# Substitutions in a minibinder against RNA 2',3'-cyclic phosphodiesterase

Sequence of the target, RNA 2',3'-cyclic phosphodiesterase: MRLFIAIEIPDEIKEFLYQLIYLKTSLDGVSIVQKGNFHITLKFLGEVNEGLIPDITNTLRKISNGFSPFTLKITHPGVFPDKFKPRVIWIGTENTDSLKEMAKRIDEEMESLGFKREDKNFKSHITVARVKNFHNGKYLFEKILKKFSGESSQLKFQVEEFVLMKSTLTPKGSIYDVLQRFPLVK

Sequence of the starting binder: MKVSEEEMTLEEAKKFILKNGFSKEVFRRLRRRIKARKIKKPNIKIFEKKNKLRLIVIEPDEKVYFFELN

All structures, and the effect of every substitution, were predicted by computation rather than measured.

## 1. R54H and E68Q

The starting binder served as the template, the best design so far. Its strand residue R54 formed a salt bridge with target E12 and hydrogen-bonded to the backbone of target Q154 and K156, while E68 bonded through its own backbone to Q154. With R54H and E68Q, the predicted binding outlook was negative.

Q68 kept the backbone bond, but H54 merely rested against E12, and binder K49 also lost its salt bridge to that residue. Histidine, shorter and mostly uncharged, probably could not replace arginine's polar contacts.

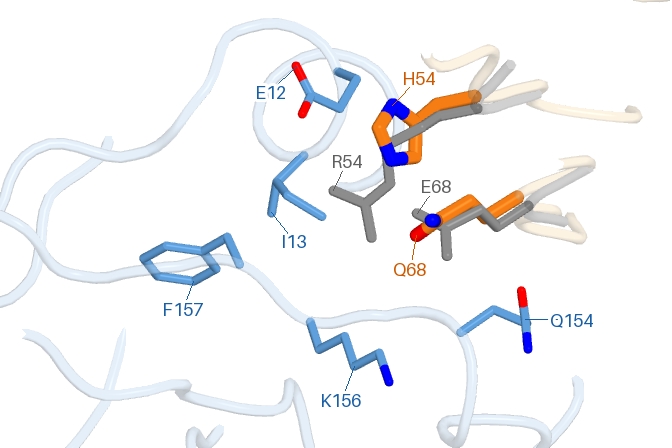
R54H and E68Q near target E12, Q154 and K156, with old side chains gray, new ones orange and target residues blue. Here and below, any dashes link polar atoms that lie close in one sampled model; the text counts only contacts that most of the models share.

## 2. K45F and K49S

On the binder's first strand, K45 paired with target E15 and K49 with target E12. K45F and K49S together were predicted to be highly detrimental to binding.

The mutant could not be placed reliably on the target. Removing both positive charges facing this acidic helix was a plausible cause, though their shares could not be separated.

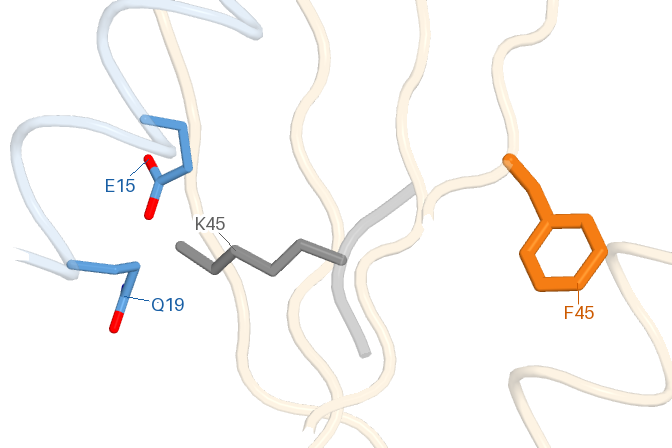
K45F, laid onto the template's pose, beside target E15 and Q19.

## 3. E7Q, F47V and F67H

Binder F47 lay against target D11, E12 and E15, whereas E7 only grazed target Q19, and F67 only grazed E151 and Q154. The combination of E7Q, F47V and F67H sharply weakened the predicted affinity.

No dependable complex emerged. Suspicion fell mainly on F47V, since valine cannot cover as much of a helix as an aromatic ring can.

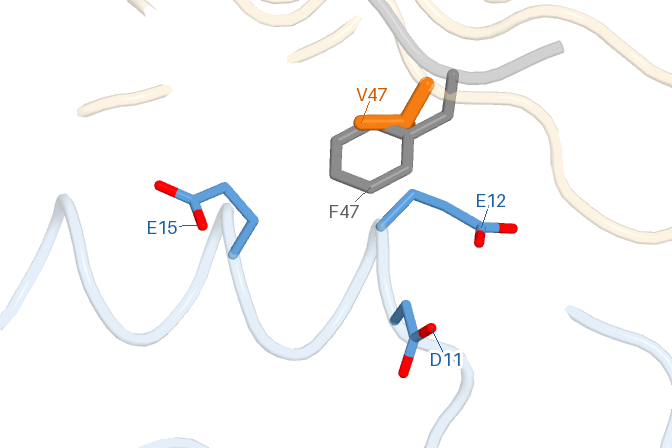
F47V, superimposed on the template's pose, with target D11, E12 and E15.

## 4. E7Q and E62Q

Both binder glutamates were peripheral, E7 near target Q19 and E62 near target K146 and K147. E7Q and E62Q were evaluated together, and the computed verdict was neutral.

The glutamines made equally faint contact, so these charges seemed to matter little. E7Q thus became an unlikely explanation for mutant 3.

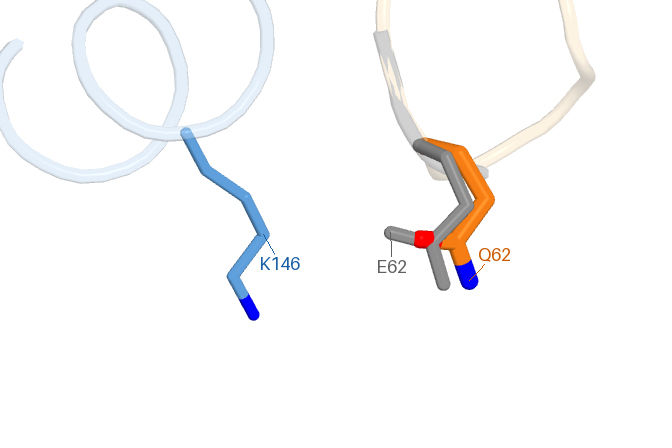
E62Q beside target K146.

## 5. F16W and R37N

The binder's own F16, in its first helix, had no lasting contact with the target, while R37, in its second, formed a salt bridge with target E151. Once F16W and R37N were introduced, the design became a tighter binder in the prediction, and both were carried into the new template.

W16 remained off the interface and N37 hardly reached E151. Elsewhere, binder E7 gained a hydrogen bond to target Q19 but neared the like-charged E15, and binder E62 paired with target K146, while K63 and Y65 lost some contact. These shifts did not clearly explain the gain, but the E151 salt bridge appeared dispensable.

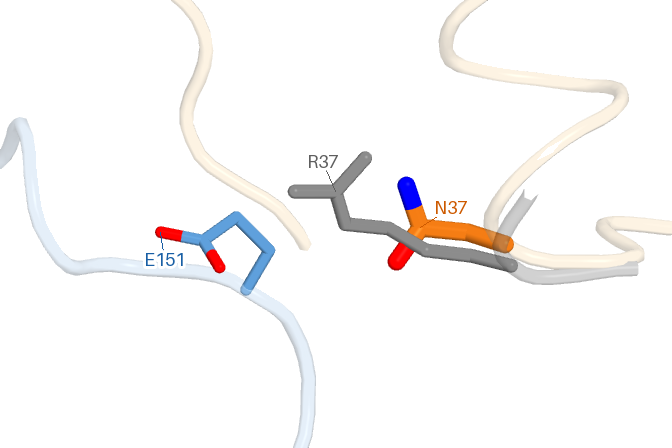
R37N beside target E151.

## 6. R31K, Y65F and F66Y

On the binder's third strand, F66 nestled among target E12, I13, F16, Q154 and L155, and Y65 lay against target G150 and E151. Helix residue R31 made no regular contact. With R31K, Y65F and F66Y, the binder was expected to bind far worse.

Its position on the target became uncertain. F66Y may have forced a hydroxyl into a largely nonpolar site, although it was not tested alone.

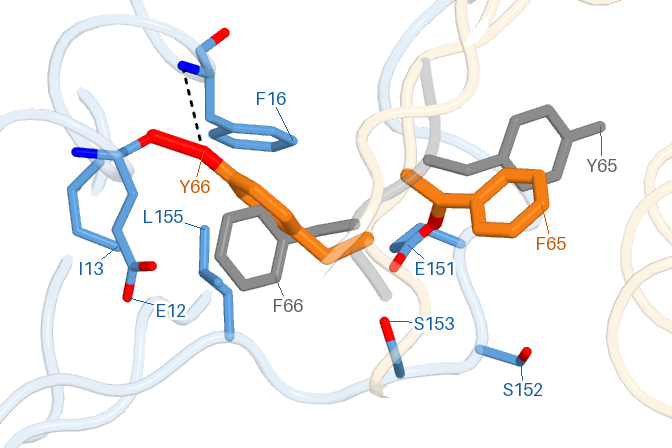
F66Y and Y65F with target I13, F16, E151 and L155.

## 7. R54E, V64A and F66L

Binder V64 contacted target F16, Q19, L20 and K147, adjoining the site filled by F66, and R54 held target E12. For R54E, V64A and F66L, the predicted outlook was strongly negative.

The modelling found no trustworthy binding mode. Shrinking both hydrophobic side chains probably left the central patch underfilled, and R54E would have set one acid against another.

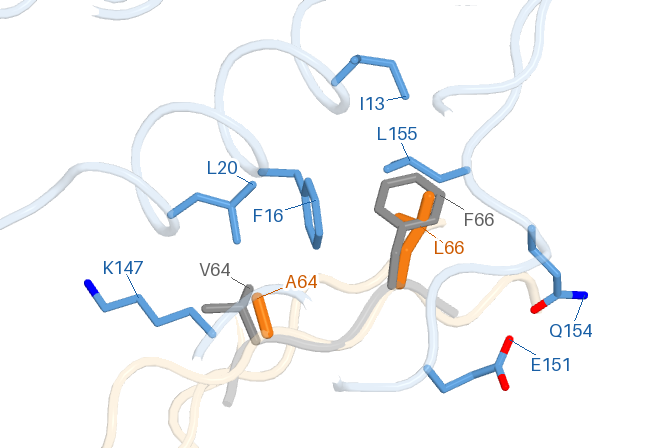
F66L and V64A, overlaid on the template's pose, with target I13, F16, L20 and L155.

## 8. E7F, T9P and I56V

Binder loop residue E7 bonded to target Q19 but sat near the negative E15. T9 stayed clear of the target, and strand residue I56 touched target E12, E15, F16 and Q19. E7F, T9P and I56V were predicted to benefit binding, and all three entered the template.

F7 lay across E15 and Q19, V56 retained E15 and F16, and P9 made no persistent contact. The salt bridge from binder E62 to target K146 disappeared. Exchanging charge repulsion for ring packing may have helped, as may proline's stiffening of the loop, but no substitution was isolated.

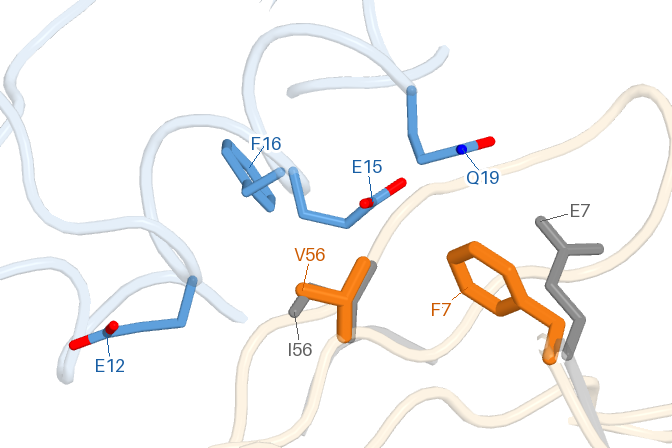
I56V and E7F with target E12, E15, F16 and Q19.

## 9. K45D and E68R

Binder K45 still paired with target E15, and E68 adjoined target Q154. K45D with E68R greatly lowered the modelled affinity.

No well-defined complex was obtained. Aspartate would be expected to repel E15, and this result, like mutant 2, suggested that a positive charge mattered at position 45.

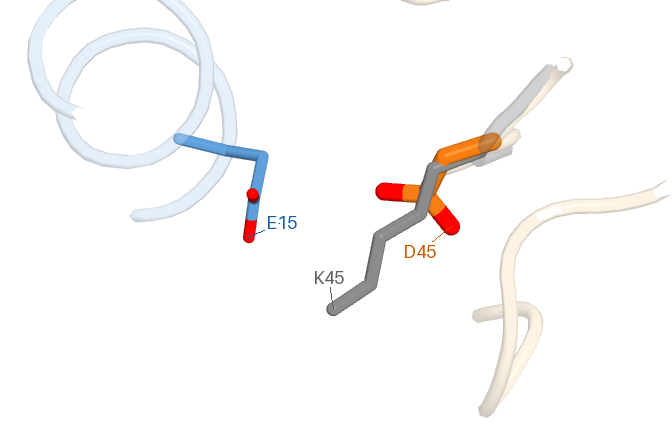
K45D, placed on the template's pose, beside target E15.

## 10. R54Y, E62Q and E68R

Binder R54 linked target E12 to the backbone of Q154 and K156, E68 bonded to Q154, and E62 only brushed target K147. The computed assessment of R54Y, E62Q and E68R was unfavorable.

Y54 touched E12 without arginine's salt bridge or hydrogen bonds, the likeliest source of the decline. Q62 stayed marginal and R68 preserved the contacts with Q154. Because this mutant still docked with E68R present, K45D became the stronger suspect in mutant 9.

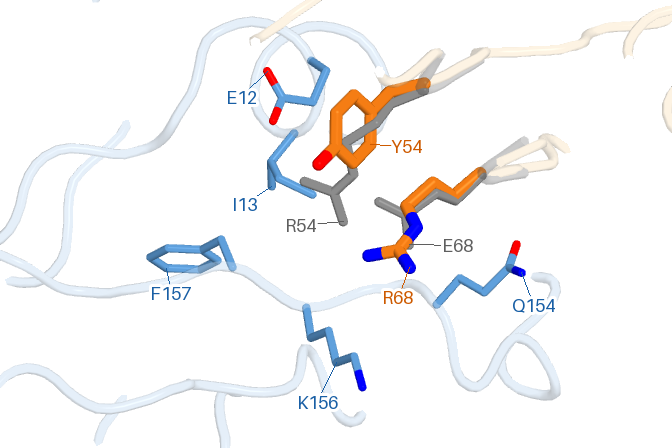
R54Y and E68R with target E12, Q154 and K156.

## 11. M8L, S23P and Y65F

Binder loop residues M8 and S23 did not engage the target, and Y65 rested on target G150. After M8L, S23P and Y65F, predicted binding was neither tighter nor weaker, and the template was retained.

F65 leaned on target S149 instead, while binder K63 and V64 gained hydrogen bonds to target K146 and S149, respectively. The tyrosine hydroxyl seemed unnecessary, which pointed further toward F66Y in mutant 6.

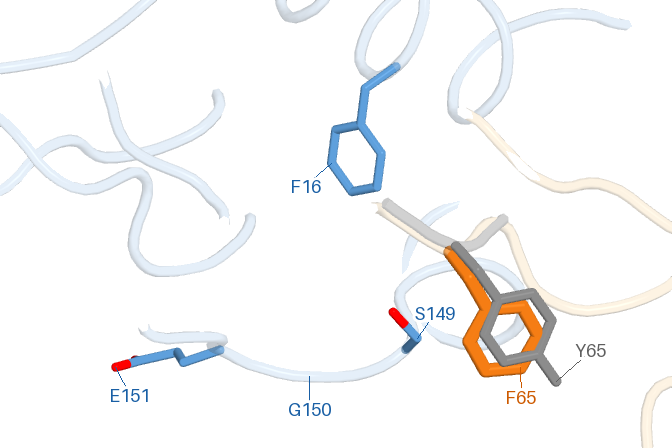
Y65F near target S149, G150 and E151.

## 12. M8L, R33L and N37H

In the binder's second helix, R33 hydrogen-bonded to target Q154 and N37 skimmed target E151, while M8 lay off the interface. With M8L, R33L and N37H, the binder was expected to bind about equally well.

None of the new residues held a contact, though binder K63, V64 and Y65 gained interactions around target K146 and S149. Either R33's bond contributed little or these gains offset its loss.

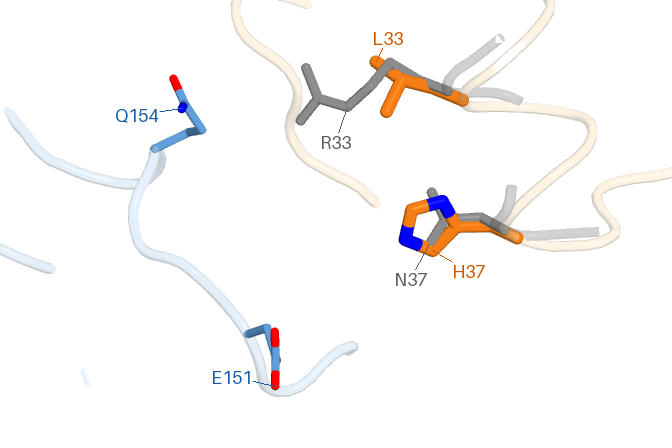
R33L and N37H near target E151 and Q154.

## 13. M1I, R54E and E68K

Binder M1 touched target D11, R54 paired with target E12, and E68 bonded to target Q154. The predicted outlook for M1I, R54E and E68K was negative.

I1 left D11, and E54 faced the like-charged E12. K68 kept the bond to Q154 and added one to the backbone of target K156. As with histidine and tyrosine at position 54, losing arginine's interactions was the probable cost. The complex nevertheless persisted, implicating V64A and F66L in the larger loss of mutant 7.

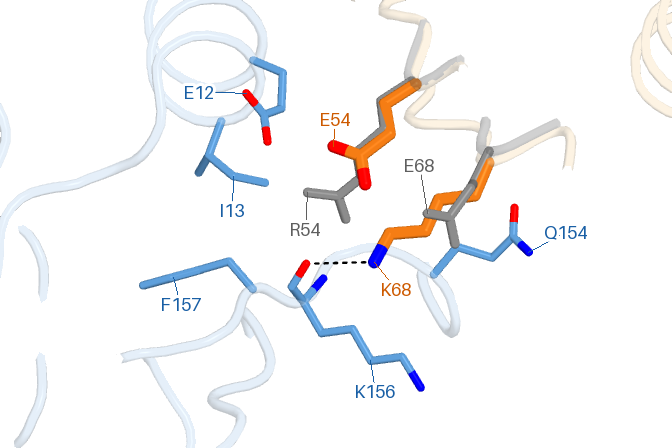
R54E and E68K with target E12, Q154 and K156.

## 14. V64Y and Y65T

Binder V64 fitted against target F16, L20, Q19 and K147, pairing backbones with the last, and Y65 covered target G150. V64Y and Y65T were predicted to be severely detrimental.

Y64 kept the backbone bond and touched Q19 and K147, but lost F16 and L20. T65 hydrogen-bonded to target S149. Tyrosine was probably too bulky for valine's niche, though losing the ring at position 65 may also have counted.

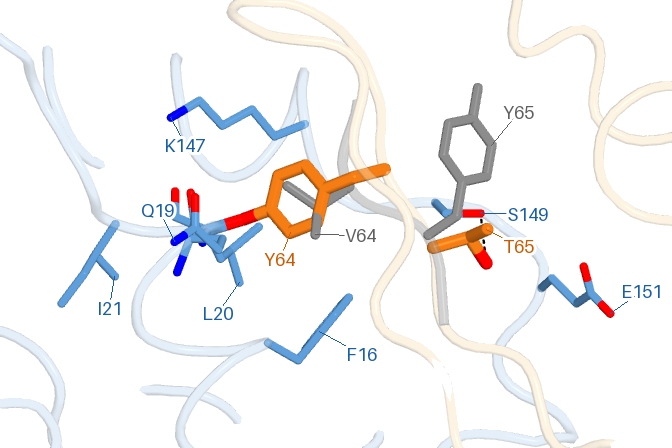
V64Y and Y65T with target F16, Q19, L20, K147 and S149.

## 15. F47I, D61E and Y65L

Binder F47 spanned target D11, E12 and E15, loop residue D61 scarcely met target K24, and Y65 lay on target G150. F47I, D61E and Y65L markedly weakened the predicted affinity.

The binder's placement could not be determined. Echoing mutants 3 and 14, the result suggested that aliphatic side chains were poor replacements for the ring at position 47, at 65, or at both.

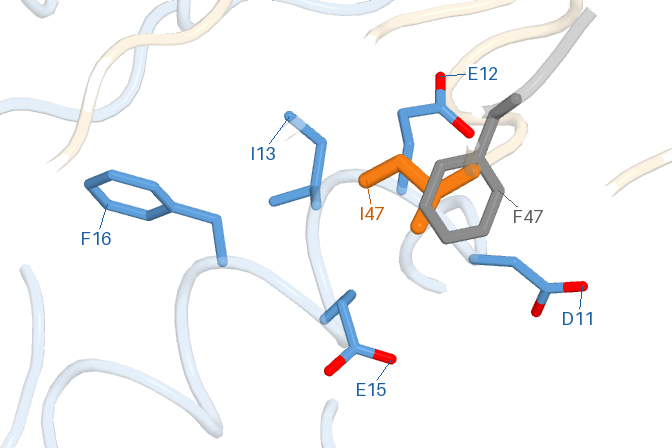
F47I, mapped onto the template's pose, with target D11, E12 and E15.

## 16. P60K and Y65F

Binder P60 sat in a loop with no sustained target contact, and Y65 adjoined target G150. The computed verdict on P60K and Y65F was neutral.

K60 remained unengaged, while F65 lay against target G150 and E151. Phenylalanine again appeared to supply the flat surface that tyrosine had offered.

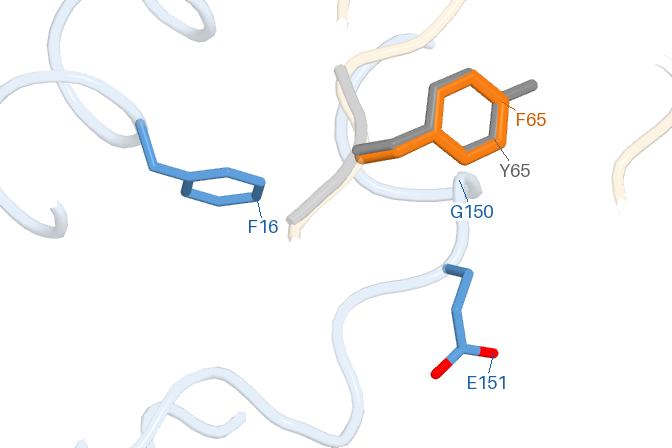
Y65F with target F16, G150 and E151.

## What the target wants from a binder

The best design was mutant 8, which carried E7F, T9P, F16W, R37N and I56V. It had a confidently modelled interface and was predicted to bind better than the starting binder.

Final sequence: MKVSEEFMPLEEAKKWILKNGFSKEVFRRLRRRIKANKIKKPNIKIFEKKNKLRLVVIEPDEKVYFFELN

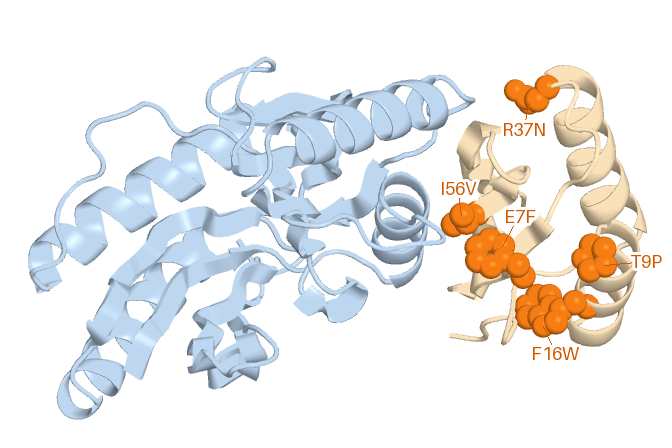
The final complex, with the target pale blue, the binder pale orange and side chains that differ from the start as orange spheres.

The predictions favored a binder strand that paired with the target backbone at K147 and E151 and presented closely fitted hydrophobic side chains: valine at 64 against target F16 and L20, and phenylalanine at 66 against I13, F16 and L155. Along the target's acidic helix, they favored arginine at 54 for E12 and the nearby backbone, lysine at 45 for E15, and phenylalanine at 47. Either tyrosine or phenylalanine served at 65. Phenylalanine at 7 and valine at 56 accompanied a gain, while positions 33, 37 and 62 appeared permissive.

The predictions disfavored acids facing target E12 or E15, resizing binder residues 64 or 66, and giving up the rings at 47 or 65. Because every mutant combined substitutions, these preferences remained inferences.